# Substitutions in a nanobody designed against SepF

The target was the cell division protein SepF from Mycoplasmatota.

Target sequence: MFGKKRKETKPKTLLTSFDLMQTKTVLSSDELLDLCDVILGGRALLANFERIPVAEANRMLAFLSGAVYALNGQVHQTGPHTFLFAGEKEYLDGTLKQYIEDVK

Starting nanobody, numbered sequentially along the chain: QVQLVESGGGLVQVGGSLRLSCVVSGSVSKFDAIGWYRQAPGKRREMVADIGAFGLTDYAGSVKGRFTISRDNAKKTSYLQMNNVKPEDTGVYYCRLEGSDDYWGQGTQVTVSS

Predicted complex (target, then binder):
């Protein structure tokens, strides 16, 4: 008798970097420091910049990339206006790297 | 110290093509955007194209579809490919490095002749 495959629910203490990733559609450059705080707080940030002017987006990307650099992290473009920001520690469990490969 | 040096300007016929280069030297943030601006005689300097470190581009409406901006981060160089040029494209073309301290090149003359 085949039952439906049950979805696994992870315990709170075993959350991966991907589980903790914050997704944000950026609406204003005023959000810059709040976005930076996500990265500094040890969460991956997946940010989309399609809603703001390109010049504003490029300035924000420069700032956030500097923060990621200070954490020995990596910035990856995952879509035309979408970028993943994370510090070194957030890459250790491999779940962000798997996500980056999956969205190719 | 930061220097920007434009090259590739000159005389080009209407409908023709020209490629400008901007080489950046000195101690600069690799995350800064590079822009191209132009100034025609008697007019204000205007933005032509802009490109961020991750390749996001913006164009003035008057050049969209005719000009292409690119950059090679390893060579610290931006390129402006100008196709199907028009008389109104005549002017001095400047590159700019954006960041906490704005830096400008000395400019290269582009003259479109019929």
């Amino acid at each position: 008798m085949f039952g439906k495959k049950r979805k696994e629910t992870k315990p709170k203490t075993l959350l991966t970097s991907f589980d903790l990733m914050q997704t944000k559609t950026v609406l204003s450059s005023d959000e810059l420091l709040d976005l930076c705080d996500v990265i500094l707080g040890g969460r991956a940030l997946l940010a989309n910049f399609e809603r703001i002017p390109v010049a504003e987006a490029n300035r924000m990307l420069a700032f956030l990339s500097g923060a990621v650099y200070a954490l020995n992290g990596q910035v990856h473009q995952t879509g035309p206006h979408t970028f993943l920001f994370a510090g070194e520690k957030e890459y250790l469990d491999g779940t962000l790297k798997q996500y980056i490969e999956d969205v190719k | 110290q930061v220097q920007l040096v434009e090259s590739g300007g000159g005389l080009v016929q209407v409908g023709g093509s020209l490629r400008l280069s901007c080489v950046v030297s000195g101690s600069v943030s690799k995350f800064d955007a590079i822009g191209w601006y132009r100034q025609a005689p008697g007019k204000r300097r205007e933005m032509v194209a802009d490109i961020g470190a991750f390749g996001l581009t913006d164009y003035a409406g008057s050049v969209k579809g005719r000009f292409t901006i690119s950059r090679d981060n390893a060579k610290k160089t931006s390129y402006l490919q100008m196709n199907n040029v028009k008389p109104e494209d005549t002017g001095v073309y400047y590159c700019r490095l954006e960041g906490s301290d704005d830096y400008w090149g000395q400019g290269t003359q582009v003259t479109v002749s019929s």

All structures and binding effects described here were computed, not measured.

## G52Q

The first variant put glutamine in place of the binder's Gly52, a CDR2 residue that only grazed target Asn58. It was predicted to bind far worse than the starting design, which remained the parent. No reliable binding pose emerged. Glycine has no side chain, so a plausible explanation is that glutamine needed room that was unavailable so close to the target helix.

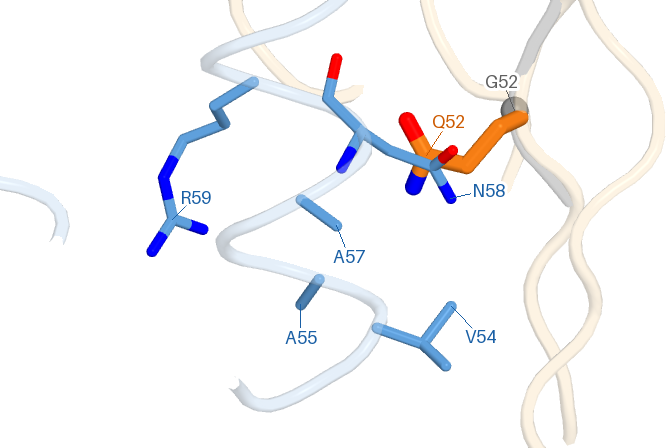
G52Q laid onto the parent's pose, with the old residue gray, the new one orange, and target Val54, Ala55, Ala57, Asn58 and Arg59 blue. Throughout, dashed lines are the polar contacts of just the one model drawn; the text counts only contacts that most of the models share.

## K30W

Lys30 in the binder's CDR1, which had no consistent contact with the target, became tryptophan. The modelled interaction got weaker. The tryptophan found no partner either, and the nanobody shifted. Binder Phe31 left target Ser65, Gly66 and Tyr69 and formed a backbone hydrogen bond to Asn58, while binder Ala33 and Asp50 settled against target Ala55 and Val54, respectively. These gains apparently did not repay the lost aromatic packing.

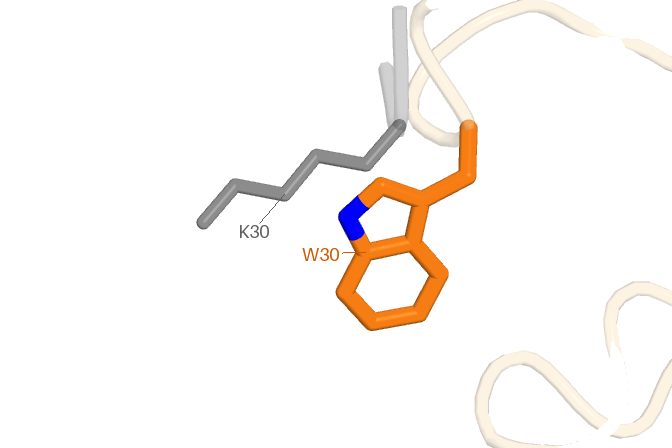
K30W with the parent laid onto the new pose, and no target residue near enough to draw.

## K30I

The same non-contacting lysine was next changed to isoleucine, and the variant underperformed in silico. Ile30 stayed off the target, and a similar shift cost binder Phe31 the same packing while giving it the same backbone bond. Binder Ala33 now rested against target Ala55 and Asn58. Both hydrophobic replacements moved the pose, which suggests that position 30 influenced how CDR1 presented its neighbouring ring.

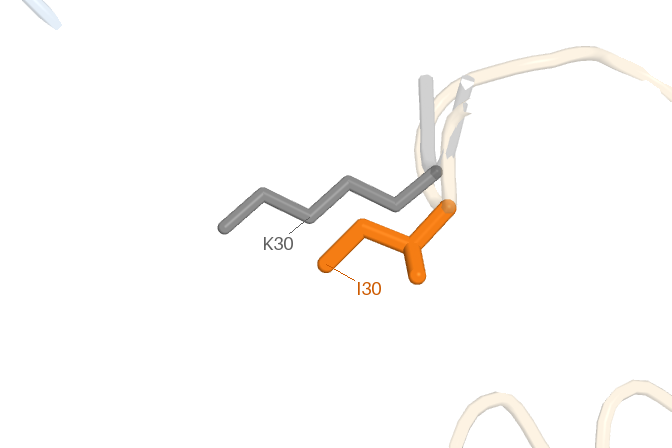
K30I with the parent superimposed on the new pose, and no target residue in drawing range.

## F54Y

Binder Phe54 in CDR2 lay against target Leu61, Ser65, Val75 and Phe83, a mostly hydrophobic patch where helix meets sheet. Changing it to tyrosine was predicted to strengthen binding, and this variant became the parent. The ring kept its packing and added a hydrogen bond to target Ser65. Tyrosine probably suited the site because it could cover the nonpolar surface while offering a hydroxyl to the polar serine.

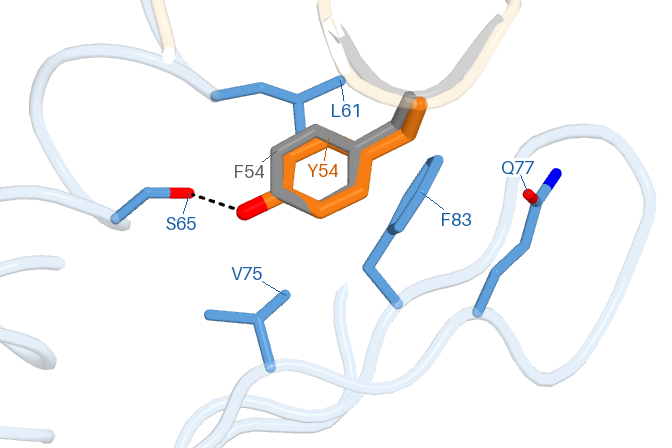
F54Y among target Leu61, Ser65, Val75, Gln77 and Phe83.

## E98S

Glu98 in the binder's CDR3 made no lasting target contact and was replaced by serine. The variant outperformed the parent in silico, so F54Y/E98S was carried forward. Ser98 hydrogen-bonded to target Arg59. Binder Asp50 also joined the interface, with packing against target Ala55, a hydrogen bond to Asn58 and a salt bridge to Arg59. The small, neutral serine may have let the arginine settle where both binder residues could reach it.

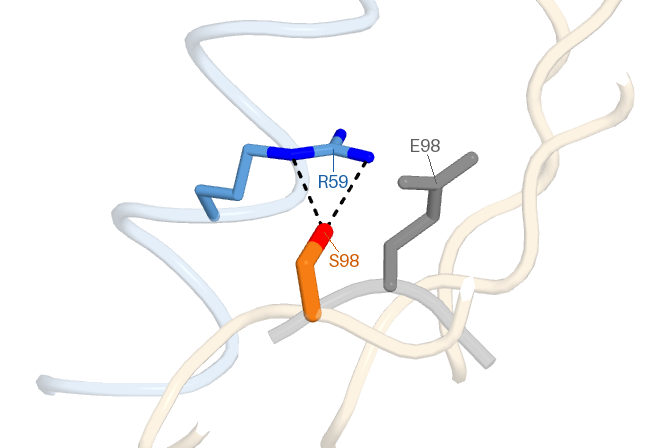
E98S beside target Arg59.

## D50E

This substitution lengthened binder Asp50, the CDR2 residue now engaging target Ala55, Asn58 and Arg59, by one methylene. Predicted binding weakened. Glu50 kept the same contacts, but binder Ser98 lost its bond to target Arg59, and binder Asp58 lost its bonds to the backbone of target Val54 and Ala55. The charge was unchanged, so the extra length probably disturbed the surrounding polar network.

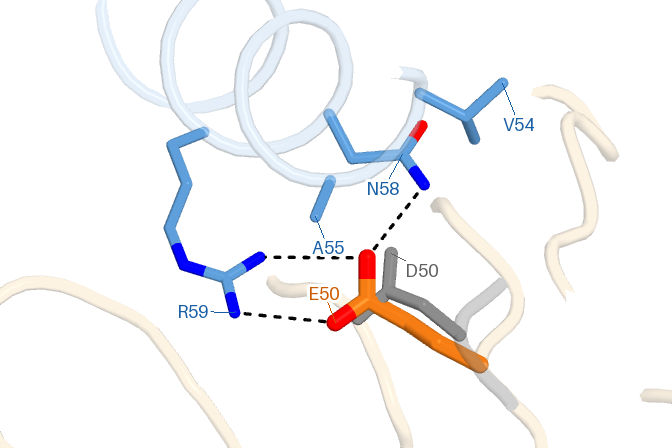
D50E with target Val54, Ala55, Asn58 and Arg59.

## D58T

Threonine replaced the binder's CDR2 residue Asp58, which touched target Val54 and Ala55 and hydrogen-bonded to their backbone. The modelled interaction was essentially unchanged, and the parent was kept. Thr58 retained only the packing against Val54. The lost bonds seem to have contributed little, perhaps because water can satisfy such groups about as well.

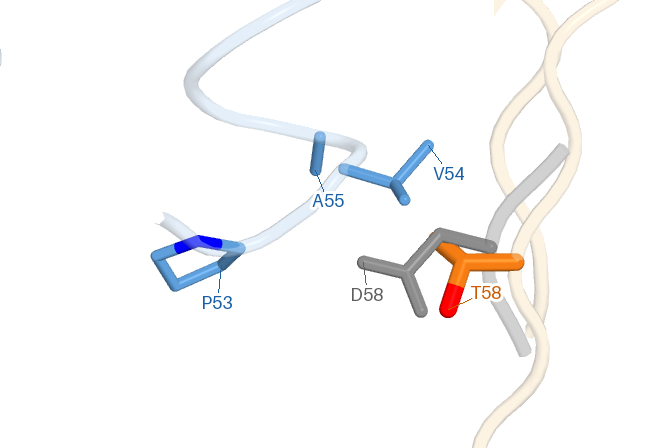
D58T next to target Pro53, Val54 and Ala55.

## S98K

Binder Ser98, hydrogen-bonded to target Arg59, was changed to lysine. This was predicted to weaken binding severely, and the nanobody could not be placed on the target with confidence. A long, positive side chain beside the arginine would be expected to bring both repulsion and crowding.

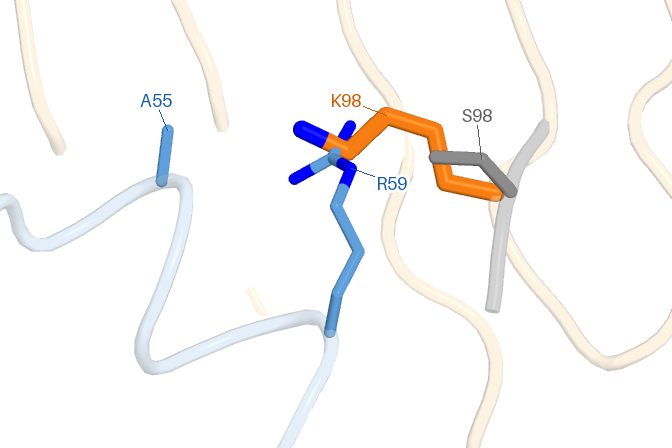
S98K laid onto the parent's pose, with target Ala55 and Arg59.

## Y54F

Binder Tyr54 contacted target Leu61, Val75 and Phe83 and hydrogen-bonded to Ser65. Returning it to phenylalanine, with Ser98 still in place, made the modelled interaction much weaker and left no dependable pose. That supported a role for the hydroxyl. However, the starting design had docked with Phe54, so the missing bond alone did not explain the size of the drop, and the effect may have depended on the residue at binder position 98.

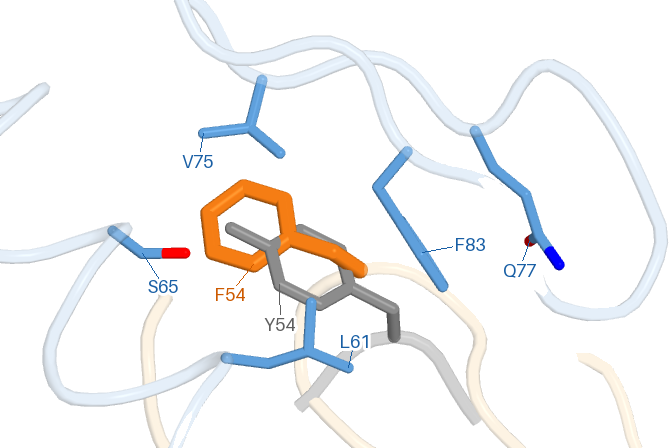
Y54F with target Leu61, Ser65, Val75, Gln77 and Phe83.

## L56W

Leu56 in the binder's CDR2 leaned on target Phe83 and made a backbone hydrogen bond to target Asn58. With tryptophan there, the nanobody was predicted to bind worse. Trp56 preserved those interactions and also reached target Phe49, Val54, Ala57, Leu61 and His81, so the contacts did not account for the result. The bulky indole may have fitted only with some strain.

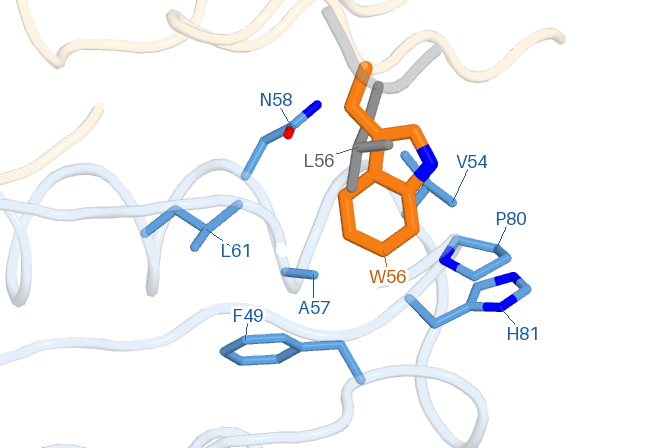
L56W among target Phe49, Val54, Ala57, Asn58, Leu61, Pro80 and His81.

## D101G

Asp101 in the binder's CDR3 had no stable partner on the target and was changed to glycine. The modelled interaction got stronger, making F54Y/E98S/D101G the parent. Gly101 did not engage the target either, and binder Asp58 lost its bond to the backbone of target Val54. Nothing in the contacts explained the gain, though a more flexible loop or the removal of a charge could have helped indirectly.

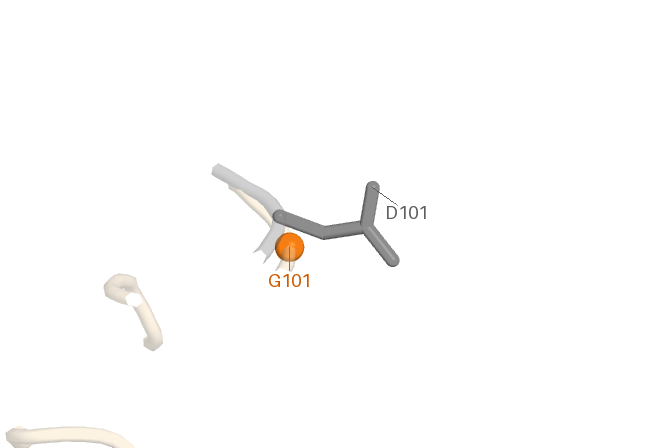
D101G, with no target residue close enough to be shown.

## S98D

Aspartate was tried in place of binder Ser98, the hydrogen-bond partner of target Arg59. The variant underperformed the new parent in silico, even though Asp98 packed against the arginine and formed a salt bridge with it. Binder Asp50 was already paired with Arg59, so another carboxylate may have cost more in desolvation and repulsion between the acids than it returned.

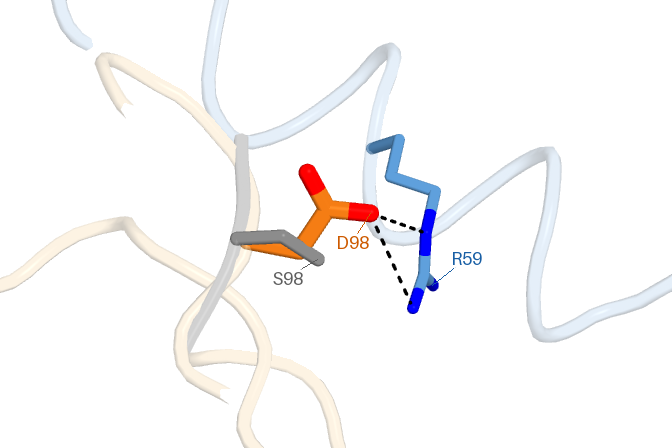
S98D beside target Arg59.

## G99R

The binder's Gly99, in CDR3, brushed target Arg59 and Ala62. Substituting arginine was predicted to weaken binding greatly, and no convincing complex was found. The likely problem was a large side chain where the loop ran close to the helix, compounded by a positive charge near target Arg59.

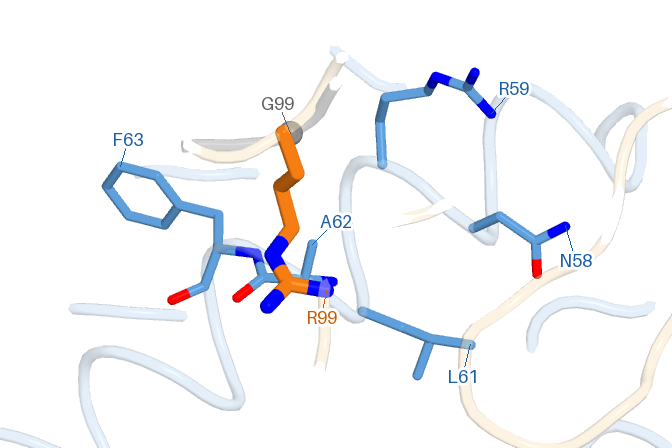
G99R laid onto the parent's pose, with target Asn58, Arg59, Leu61, Ala62 and Phe63.

## D32W

Binder Asp32 in CDR1, in only marginal contact with target Ala62, became tryptophan. This variant was predicted to bind worse. The much larger side chain still only skimmed Ala62, so the contacts offered no clear cause. It may simply have added hydrophobic surface with nowhere to bury it.

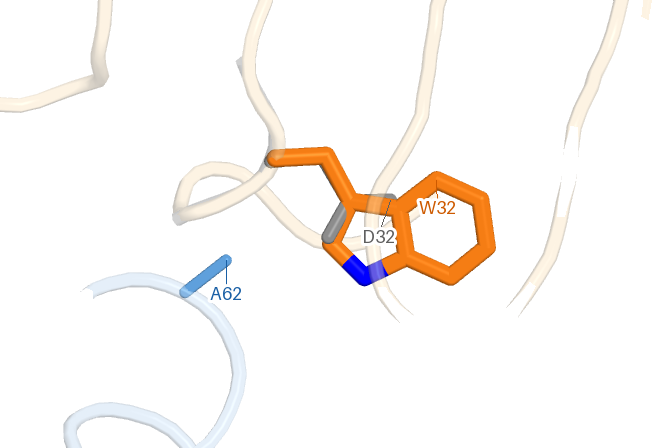
D32W near target Ala62.

## D50Y

Tyrosine replaced binder Asp50, which sat against target Ala55, hydrogen-bonded to Asn58 and paired with Arg59. The variant underperformed by a wide margin in silico and gave no trustworthy pose. Tyrosine could not supply the salt bridge, and its ring was probably too large for a position where even glutamate had been unfavourable.

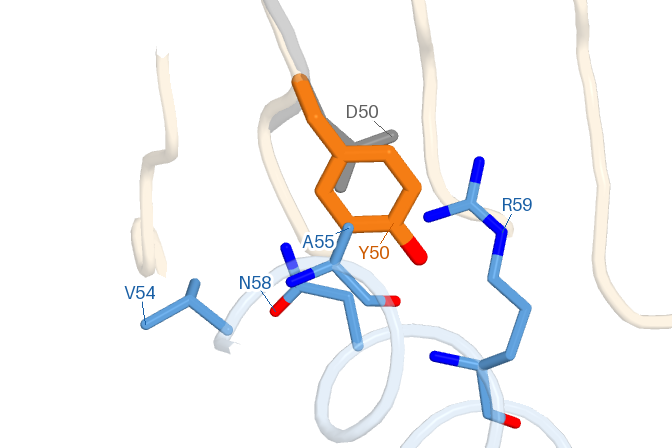
D50Y laid onto the parent's pose, with target Val54, Ala55, Asn58 and Arg59.

## A33V

Ala33 in the binder's CDR1 lightly touched target Asn58 and Arg59. When it was enlarged to valine, the modelled interaction became far weaker. Val33 packed against Asn58, but binder Asp50 lost its interactions with target Ala55, Asn58 and Arg59. The branched side chain seems to have acted as a wedge, gaining a modest contact at the expense of the polar network.

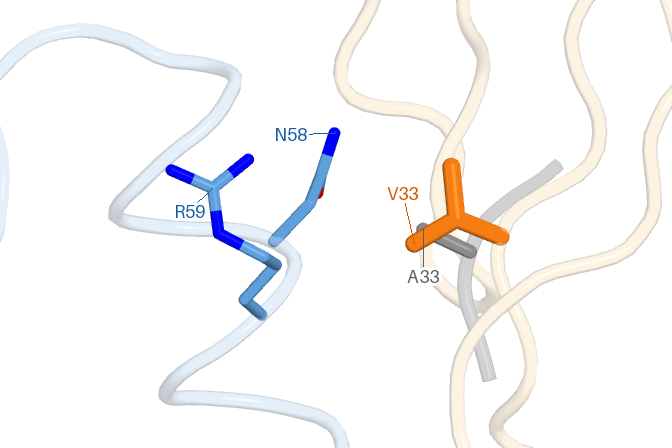
A33V with target Asn58 and Arg59.

## F31H

Binder Phe31 in CDR1 lay along the target helix over Ala62, Ser65, Gly66 and Tyr69. The histidine variant was predicted to bind much worse, with no well-defined pose. Alanine and glycine leave a shallow surface on a helix that a phenyl ring can cover, and the smaller, more polar imidazole was probably a poor match for it.

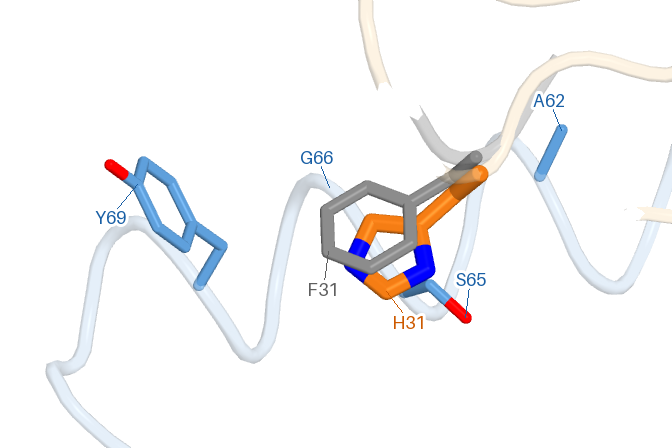
F31H laid onto the parent's pose, with target Ala62, Ser65, Gly66 and Tyr69.

## S98F

Binder Ser98, with its hydrogen bond to target Arg59, was exchanged for phenylalanine. The substitution was predicted to weaken binding. Phe98 rested against the arginine and binder Tyr54 gained packing with target Ser65, but binder Asp50 lost its hold on target Ala55, Asn58 and Arg59. Together with the glutamate, lysine and aspartate results, this suggested that position 98 worked best when small, polar and uncharged.

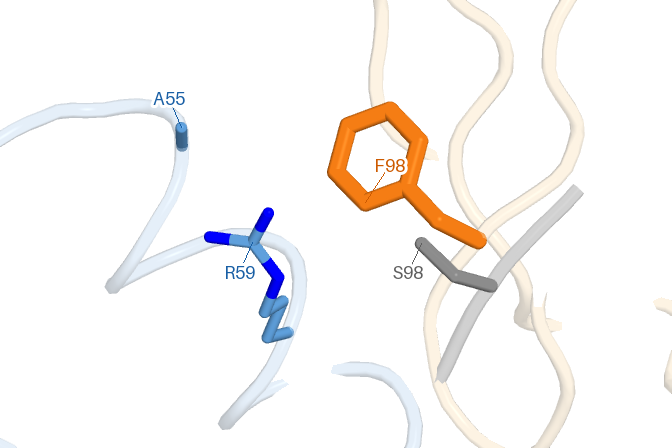
S98F with target Ala55 and Arg59.

## The final design and what the predictions favoured

The best design was F54Y/E98S/D101G. It was predicted to bind far better than the starting nanobody, and its interface was modelled with confidence.

Final sequence: QVQLVESGGGLVQVGGSLRLSCVVSGSVSKFDAIGWYRQAPGKRREMVADIGAYGLTDYAGSVKGRFTISRDNAKKTSYLQMNNVKPEDTGVYYCRLSGSGDYWGQGTQVTVSS

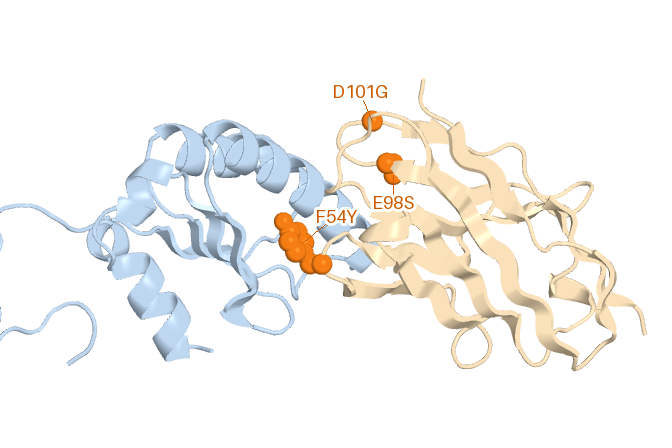
The whole final complex, with the target pale blue, the binder pale orange and the side chains that differ from the start as orange spheres.

The predictions favoured two aromatic anchors on the binder: phenylalanine at 31 for the helix surface around target Gly66, and tyrosine at 54 to cover target Leu61, Val75 and Phe83 while bonding to Ser65. At binder position 56, leucine was preferred to tryptophan despite its smaller footprint.

Around target Asn58 and Arg59, they favoured short polar side chains, with aspartate at binder position 50 and neutral serine at 98. Binder position 58 accepted either aspartate or threonine, and glycine was preferred to aspartate at 101 for reasons that remained unclear. Binder Arg96 sat near the like-charged target Arg59 in the final model, but no substitution there was tested.

The changes to avoid, according to the predictions, were extra bulk at binder Ala33, Gly52 and Gly99, new positive charge near target Arg59, and large hydrophobic residues at binder positions 30 and 32. A new contact did not pay off in any variant where it came at the expense of the binder's Phe31 packing or its Asp50 network.